# Designing a minibinder against a DUF3108 protein

This site on a DUF3108 domain-containing protein from Flavobacteriaceae posed a problem of mixed chemistry. Its strands and loops presented tryptophans and leucines alongside charged and polar groups, so a binder had to cover nonpolar surface without cutting those groups off from water or hydrogen-bonding partners.

Target sequence: MKKILNIFTLILIFNIGKSFGQDTIRLKGHLRETFLLESFELYPDKTFKWTNEYDLSWSEYGEYKIEKNKLTFDFYIWMWKPTSMSIKDSISKVPKKLSTRIFEIDEKRIYPITEKGKRVIKMKDPYYRRKWSWLFGNKYEYKIMADKKL

Starting minibinder, 73 residues: NELEMTEEELQAYEMLRFFQHYLAGGDFHSKDYPKKAPFFPKTSRKNILKELRAAKKIMQKYNERVQKALEKQ

Modelled complex:
């Protein structure tokens, strides 16, 4: 069976927890096109958990802020396993930020942007293995889907 | 500071983030990602995975150090 699995749509459709996750907002990255699976959990105290699930999973933690249609993630903690300490307390002990990611919000579509505000462009077929990539273009705007409006 | 990444650990962290983006088709607007990364030959795919495993080992040691420091405070 060679269906392109649209896990992103399935996750959104089967997310019965919209009402039960009122204080947590979940963002899911696109799996099908690139085998990239990343997710964010946005907590009411303005902390977040980011999870990478490609090849070997790990999590990163930090703080986020929303300014109009701009969502910023400041990453502070890289963690293979969670500690017993809260994210907020852990961040207070970390001397400096690891990295920052910036997103533009368009409804439930969350687009990573560069520091200059340009949307991140990815390749559909990064190894040029499909002939159609040469004929029909090989670029797309990467997006992440939120389970509810920010 | 035990919670700060050494230069080697920072390079490993950046390598993991770079490979995630590389496998996801590159970022044509970012200076941190080479424009030709998706064009690498097949043999470099094995080398990329080897580099990823090495970076993971470095980051596992970093994680153990940070976890101990956070739990002891």
């Amino acid at each position: 069976m060679k269906k392109i699995l649209n896990i992103f749509t399935l996750i959104l459709i089967f997310n019965i927890g919209k009402s039960f996750g009122q204080d947590t907002i979940r963002l899911k990255g696109h799996l099908r096109e690139t085998f990239l699976l990343e997710s964010f959990e946005l907590y009411p105290d303005k902390t977040f958990k980011w999870t990478n699930e490609y090849d070997l999973s790990w999590s990163e933690y930090g703080e986020y802020k929303i300014e109009k249609n701009k969502l910023t993630f400041d990453f502070y903690i890289w963690m293979w396993k969670p500690t017993s300490m809260s994210i907020k307390d852990s961040i207070s002990k970390v001397p400096k930020k690891l990295s920052t990611r910036i997103f533009e919000i368009d409804e439930k579509r969350i687009y990573p942007i560069t520091e200059k505000g340009k949307r991140v462009i990815k390749m559909k077929d990064p190894y040029y293995r499909r002939k159609w990539s040469w004929l029909f273009g090989n670029k797309y705007e990467y997006k992440i889907m939120a389970d509810k409006k920010l | 500071n035990e919670l700060e990444m050494t230069e080697e650990e920072l390079q490993a962290y950046e390598m993991l983030r770079f490979f995630q983006h590389y496998l996801a088709g590159g970022d044509f607007h970012s200076k941190d990602y080479p424009k030709k990364a998706p064009f690498f030959p097949k043999t470099s795919r094995k080398n990329i995975l080897k580099e990823l495993r090495a970076a993971k080992k470095i980051m596992q040691k970093y994680n153990e150090r940070v976890q101990k420091a956070l739990e002891k405070q």

All structures and binding effects described here were predicted by computer, and none was measured at the bench. At each step, a script made one or more substitutions in the template, meaning the best design so far, and the variant was compared with that template.

## 1. N1Q

N1Q was predicted to be neutral, and the starting design remained the template. Neither amide made a stable target contact from the binder's N-terminal loop. The pose shifted, bringing binder R17 against target F75 and binder L49 against target F35, with no net advantage.

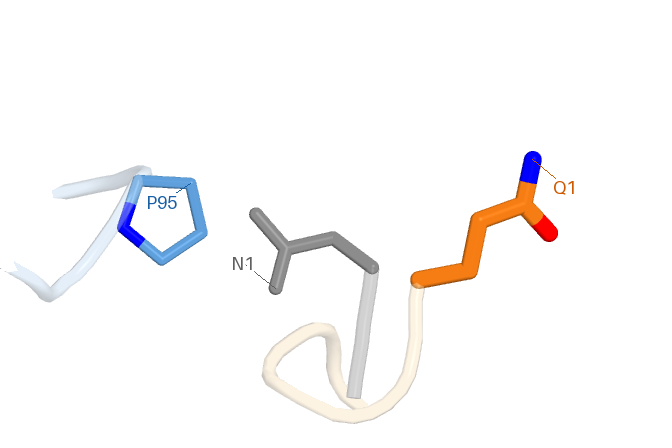
N1Q near target P95, with the old side chain in gray, the new one in orange and the target in blue. These views use one predicted model apiece and draw its polar contacts as dashes; the text goes by what most predictions agree on, which may be fewer bonds.

## 2. R17W and F28I

R17W with F28I ranked level with the template and was not kept. In the binder's first helix, R17 had formed a salt bridge with target E60 and a hydrogen bond to target S99, but lay near the positive target R101. Tryptophan simply rested against S99, in a shifted pose. Relief of repulsion may have offset the lost polar bonds. Binder loop position 28 had no lasting contact in either form.

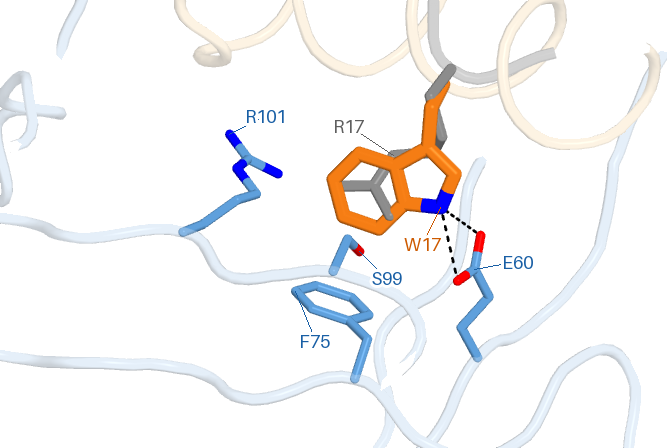
R17W beside target E60, F75, S99 and R101.

## 3. M5W

M5W underperformed in silico and was dropped. Both side chains lay against target L98 from the binder's N-terminal loop, but the pose moved and binder N63 lost contact with target W78. The rigid indole may have been harder to accommodate than flexible methionine.

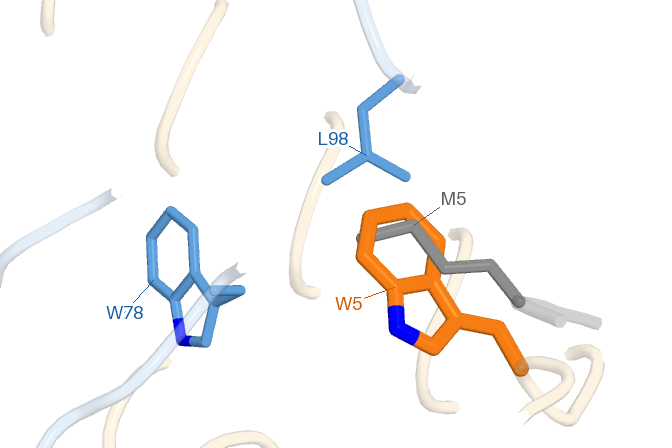
M5W with target W78 and L98.

## 4. Q60E

Q60E ranked higher and became the template. On the binder's second helix, glutamine had made no consistent contact, whereas glutamate lay against target W78. Binder A24 and L49 also reached target L31 and D55, respectively, although hydrogen bonds from binder R17 and G25 were lost. No salt bridge appeared for the new carboxylate, so it may have helped by changing how the helix sat.

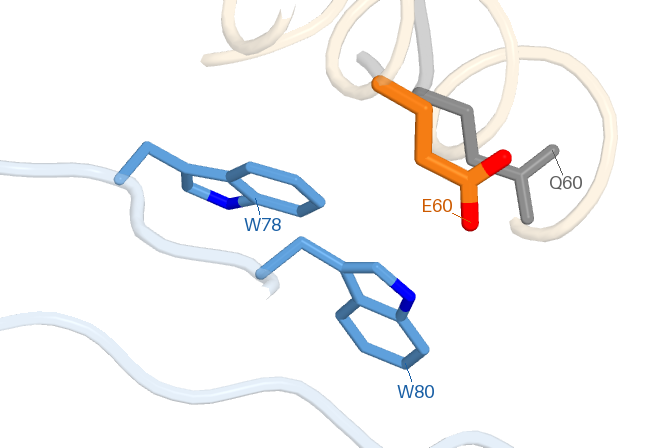
Q60E alongside target W78 and W80.

## 5. D27S

D27S left the ranking essentially unchanged and was set aside. Both aspartate and serine only grazed target I121 from a binder loop, suggesting that the charge contributed little. New contacts elsewhere, including a hydrogen bond from binder Q73 to target K93, brought no overall gain.

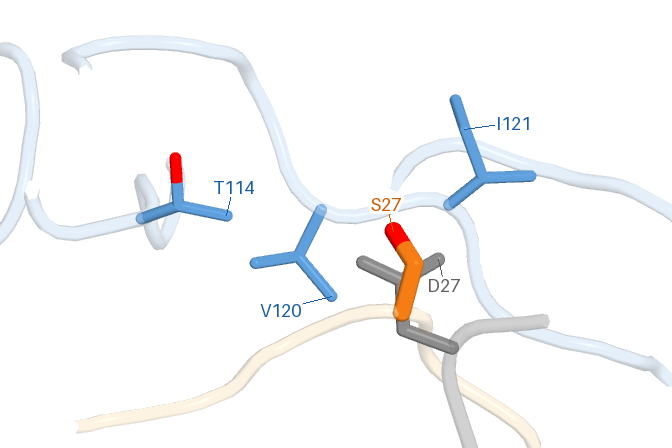
D27S near target T114, V120 and I121.

## 6. N63Q

N63Q was predicted to be beneficial and was carried forward. This second-helix position contacted target W78 and M79 both before and after. The gains came farther along the helix, where binder Q67 met target K81 and binder E71 met target T83. The extra methylene plausibly let the helix settle along this target loop while preserving the amide chemistry.

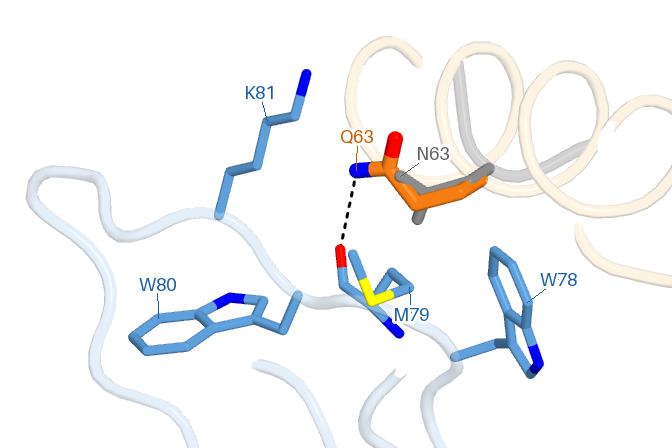
N63Q with target W78, M79, W80 and K81.

## 7. A24L

A24L ranked about the same, so the template stood. At the end of the binder's first helix, alanine had touched target L31, while leucine touched target Y54 instead. Exchanging one hydrophobic partner for another appeared to be an even trade.

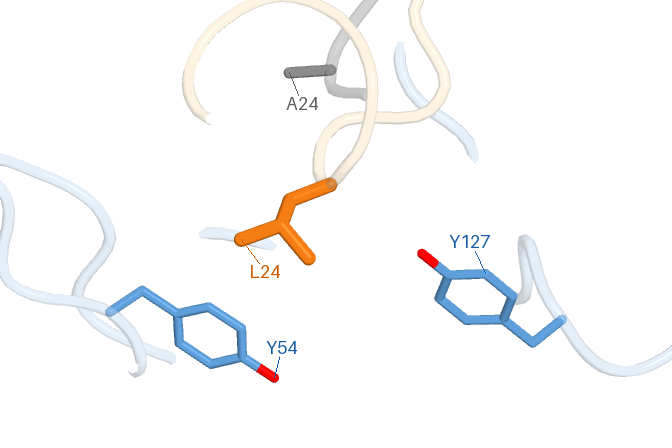
A24L near target Y54 and Y127, with the old binder superimposed on the new pose.

## 8. K56Q

K56Q ranked lower and was discarded. From the binder's second helix, both residues hydrogen-bonded to the backbone of target S57 and leaned on target W78, so the contacts did not explain the decline. Lysine's positive charge or longer aliphatic stem may have better suited a site with a backbone carbonyl and an aromatic ring.

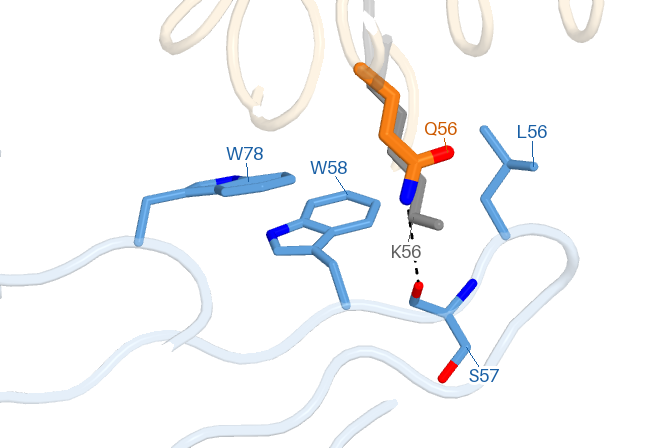
K56Q among target L56, S57, W58 and W78.

## 9. Y13N and H21Q

The combination of Y13N and H21Q was predicted to be deleterious and was not retained. Y13, in the binder's first helix, had hydrogen-bonded to target E60 and S99 while also covering target W78 and L98. The short asparagine merely brushed L98, and the pose shifted. Binder position 21, previously marginal, gained a backbone hydrogen bond to target K122. Losing the tyrosine was the likelier cause, though neither substitution was tested alone.

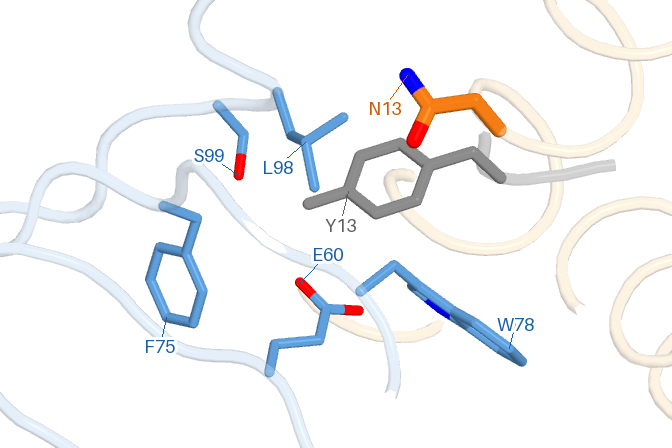
Y13N with target E60, F75, W78, L98 and S99.

## 10. E60R

E60R in the binder ranked worse, and the template kept its glutamate. Arginine failed to maintain the contact with target W78, and binder E71 lost target T83. Arginine often stacks well on tryptophan, but here its length or reversed charge apparently disturbed the seating of the second helix.

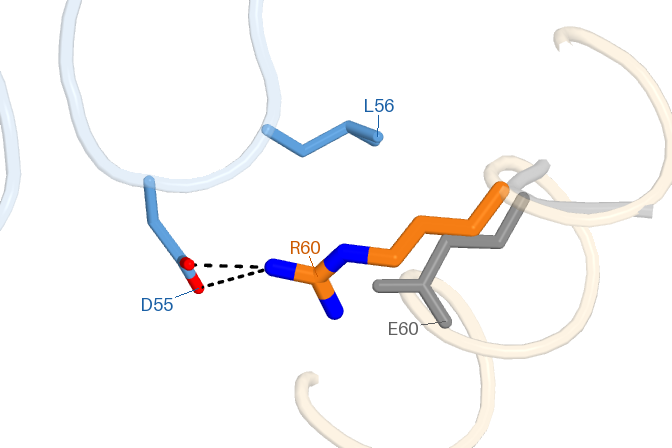
Binder E60R with target D55 and L56, the old binder overlaid on the new pose.

## 11. R17P and L70E

R17P with L70E ranked far lower and was rejected. Binder R17 had hydrogen-bonded to target S99, and binder L70 had rested against target K93. The variant could not be placed reliably, leaving no new contacts to interpret. Proline could have disrupted the first helix, and glutamate removed a hydrophobic side chain from the second, but their effects could not be separated.

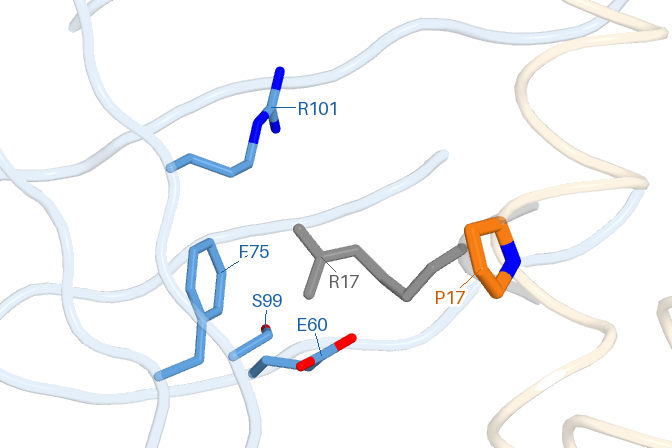
R17P near target E60, F75, S99 and R101, with the variant superimposed on the earlier design's pose.

## 12. K42E and E60Q

The binder carrying K42E and E60Q underperformed in silico and was not kept. Its loop position 42 had no persistent target contact either way. Binder Q60 still touched target W78, while binder Q67 replaced E71 against target T83. The result agreed with a preference for glutamate at position 60 and suggested that touching W78 was not enough, although K42E may also have contributed.

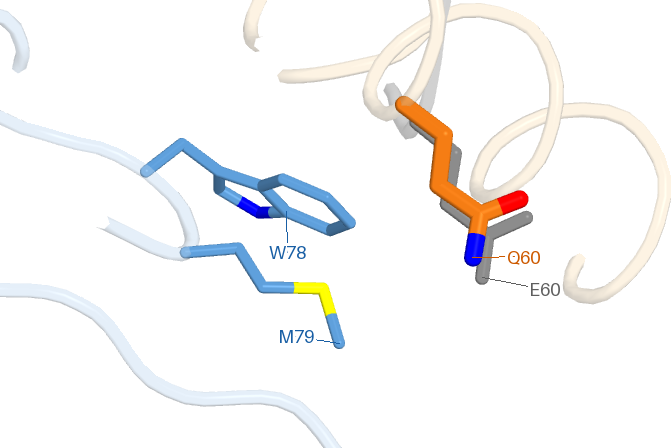
Binder E60Q beside target W78 and M79.

## 13. L16W

L16W was predicted to be strongly deleterious, so leucine stayed. From the binder's first helix, it had fitted against target W58 and W78. Tryptophan kept those partners and added target L56, but binder Y13 no longer packed against target S99, and binder Q67 lost its packing on target K81. The larger ring probably crowded this central position at the expense of surrounding contacts.

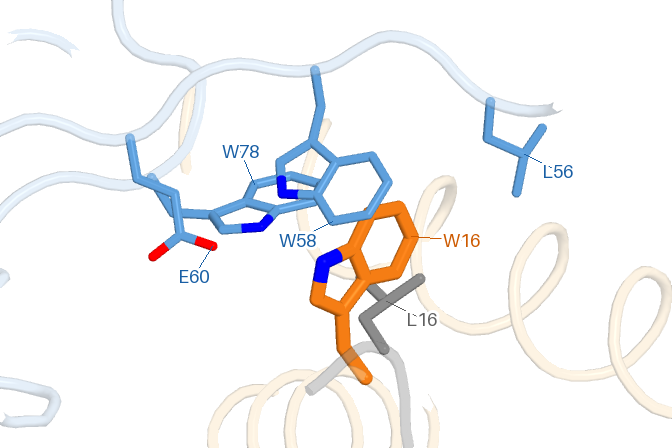
L16W among target L56, W58, E60 and W78.

## 14. D27E

D27E was neutral in silico and was not adopted. The binder loop residue exchanged a glancing contact with target V120 for one with target I121. As with serine earlier, the result suggested a tolerant position at the rim.

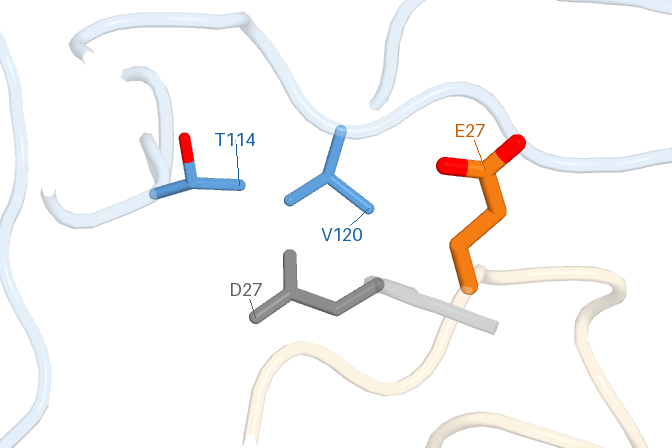
D27E near target T114 and V120.

## 15. L3Y and F19Y

L3Y with F19Y outperformed the template in silico, and both were carried forward. In the binder's N-terminal loop, Y3 covered target V94 as well as P95, which leucine had already touched. In the first helix, F19 had lacked a stable partner, whereas Y19 lay against target D55 and hydrogen-bonded to it, a natural pairing of hydroxyl and carboxylate. Binder R17 and Q20 also gained target W50 and L37, respectively, while binder A24 lost target L31. Either tyrosine, or both, could have supplied the benefit.

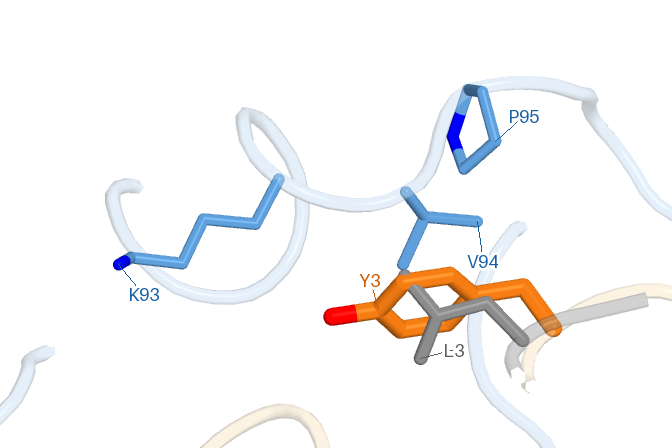
L3Y alongside target K93, V94 and P95.

## 16. R53E and L70F

R53E with L70F ranked worse and was dropped. In the binder's second helix, position 53 only skimmed target L56 in either form. Binder L70 had contacted target S90 and K93, while phenylalanine reached target I77, W80, M85, S90 and V94. Although contacts also formed at binder A24 and G25, binder R17, Q20 and E71 lost target W50, L37 and T83, respectively. The ring may have gained local packing at a cost elsewhere, or the charge reversal may have been responsible.

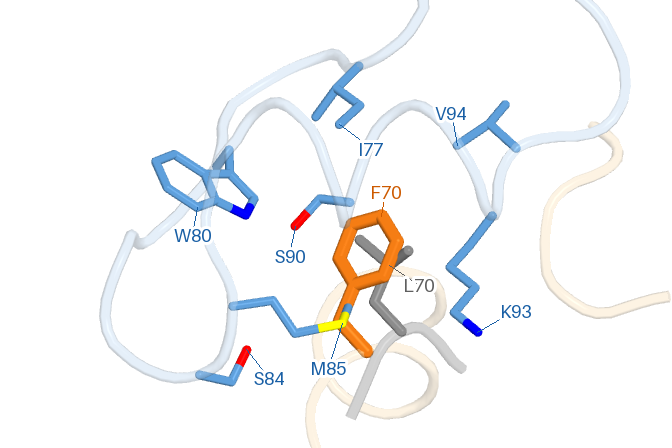
L70F with target I77, W80, M85, S90, K93 and V94.

## 17. Y3D and G26R

Together, Y3D and G26R were predicted to be deleterious, leaving the template unchanged. Binder D3 kept target P95 but lost V94, and binder R26 found no stable partner where glycine had grazed target M123. The pose shifted, and binder R17 and K56 lost their hydrogen bonds to target S99 and S57, respectively. A carboxylate facing nonpolar residues and the loss of a flexible loop glycine were both plausible causes.

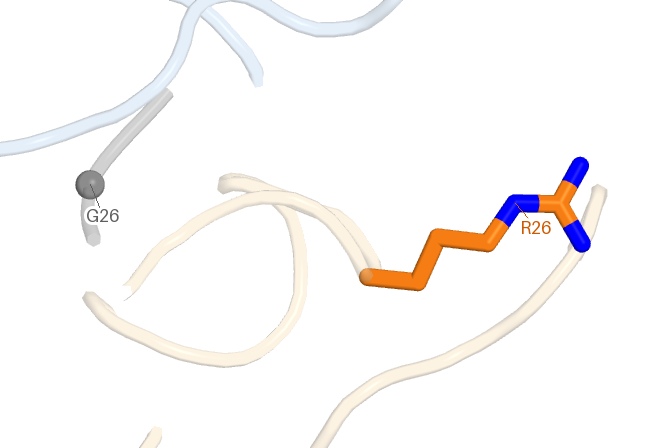
G26R with the old binder overlaid on the new pose and no target residue close enough to draw.

## 18. L10R

L10R ranked on a par with the template and was not taken up. Leucine had made no regular target contact from the binder's first helix. Arginine hydrogen-bonded to the backbone of target L98, but binder R17 lost target W50, and these changes may have cancelled out.

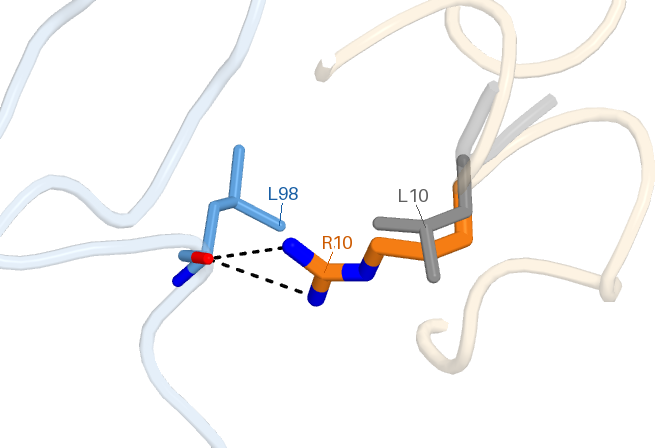
L10R beside target L98.

## The best design and what this target wants

The best design came from step 15. It carried L3Y, F19Y, Q60E and N63Q, ranked far higher than the start and had a confidently predicted interface.

Final sequence: NEYEMTEEELQAYEMLRFYQHYLAGGDFHSKDYPKKAPFFPKTSRKNILKELRAAKKIMEKYQERVQKALEKQ

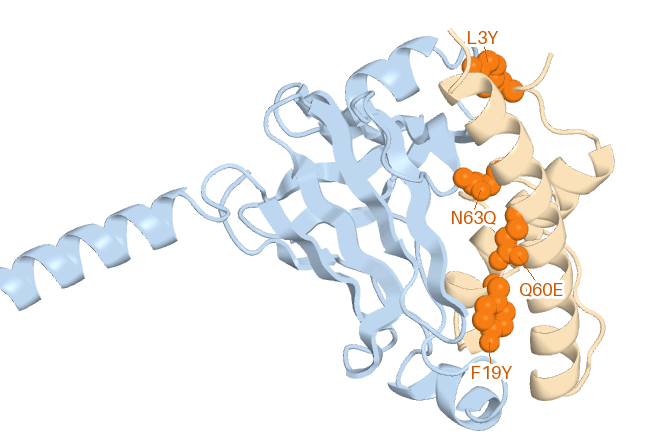
The whole final complex, with the target in pale blue, the binder in pale orange and side chains that differ from the start as orange spheres.

The predictions favored a binder whose helices converged on target W78. On the first helix, that meant a moderately sized hydrophobe, L16, against target W58 and W78, and apparently a tyrosine at position 13 to combine packing with hydrogen bonds to target E60 and S99. On the second, they favored lysine at 56, glutamate at 60 and glutamine at 63. Binder M59 also contacted W78 but was never varied.

Around that core, the predictions preferred methionine to tryptophan at binder position 5. They also favored tyrosines at 3 and 19, introduced as a pair, the first covering target V94 and P95 and the second bonding to target D55. Binder positions 1, 10, 24 and 27 tolerated the substitutions tried, and R17W with F28I was also neutral.

The predictions argued most strongly against tryptophan at binder position 16 and against R17P combined with L70E. Leucine remained the supported choice at 70, although its replacements were tested only with other substitutions. Larger side chains sometimes touched more of the target in designs that ranked lower, so the predictions favored added contacts only where the central fit was preserved.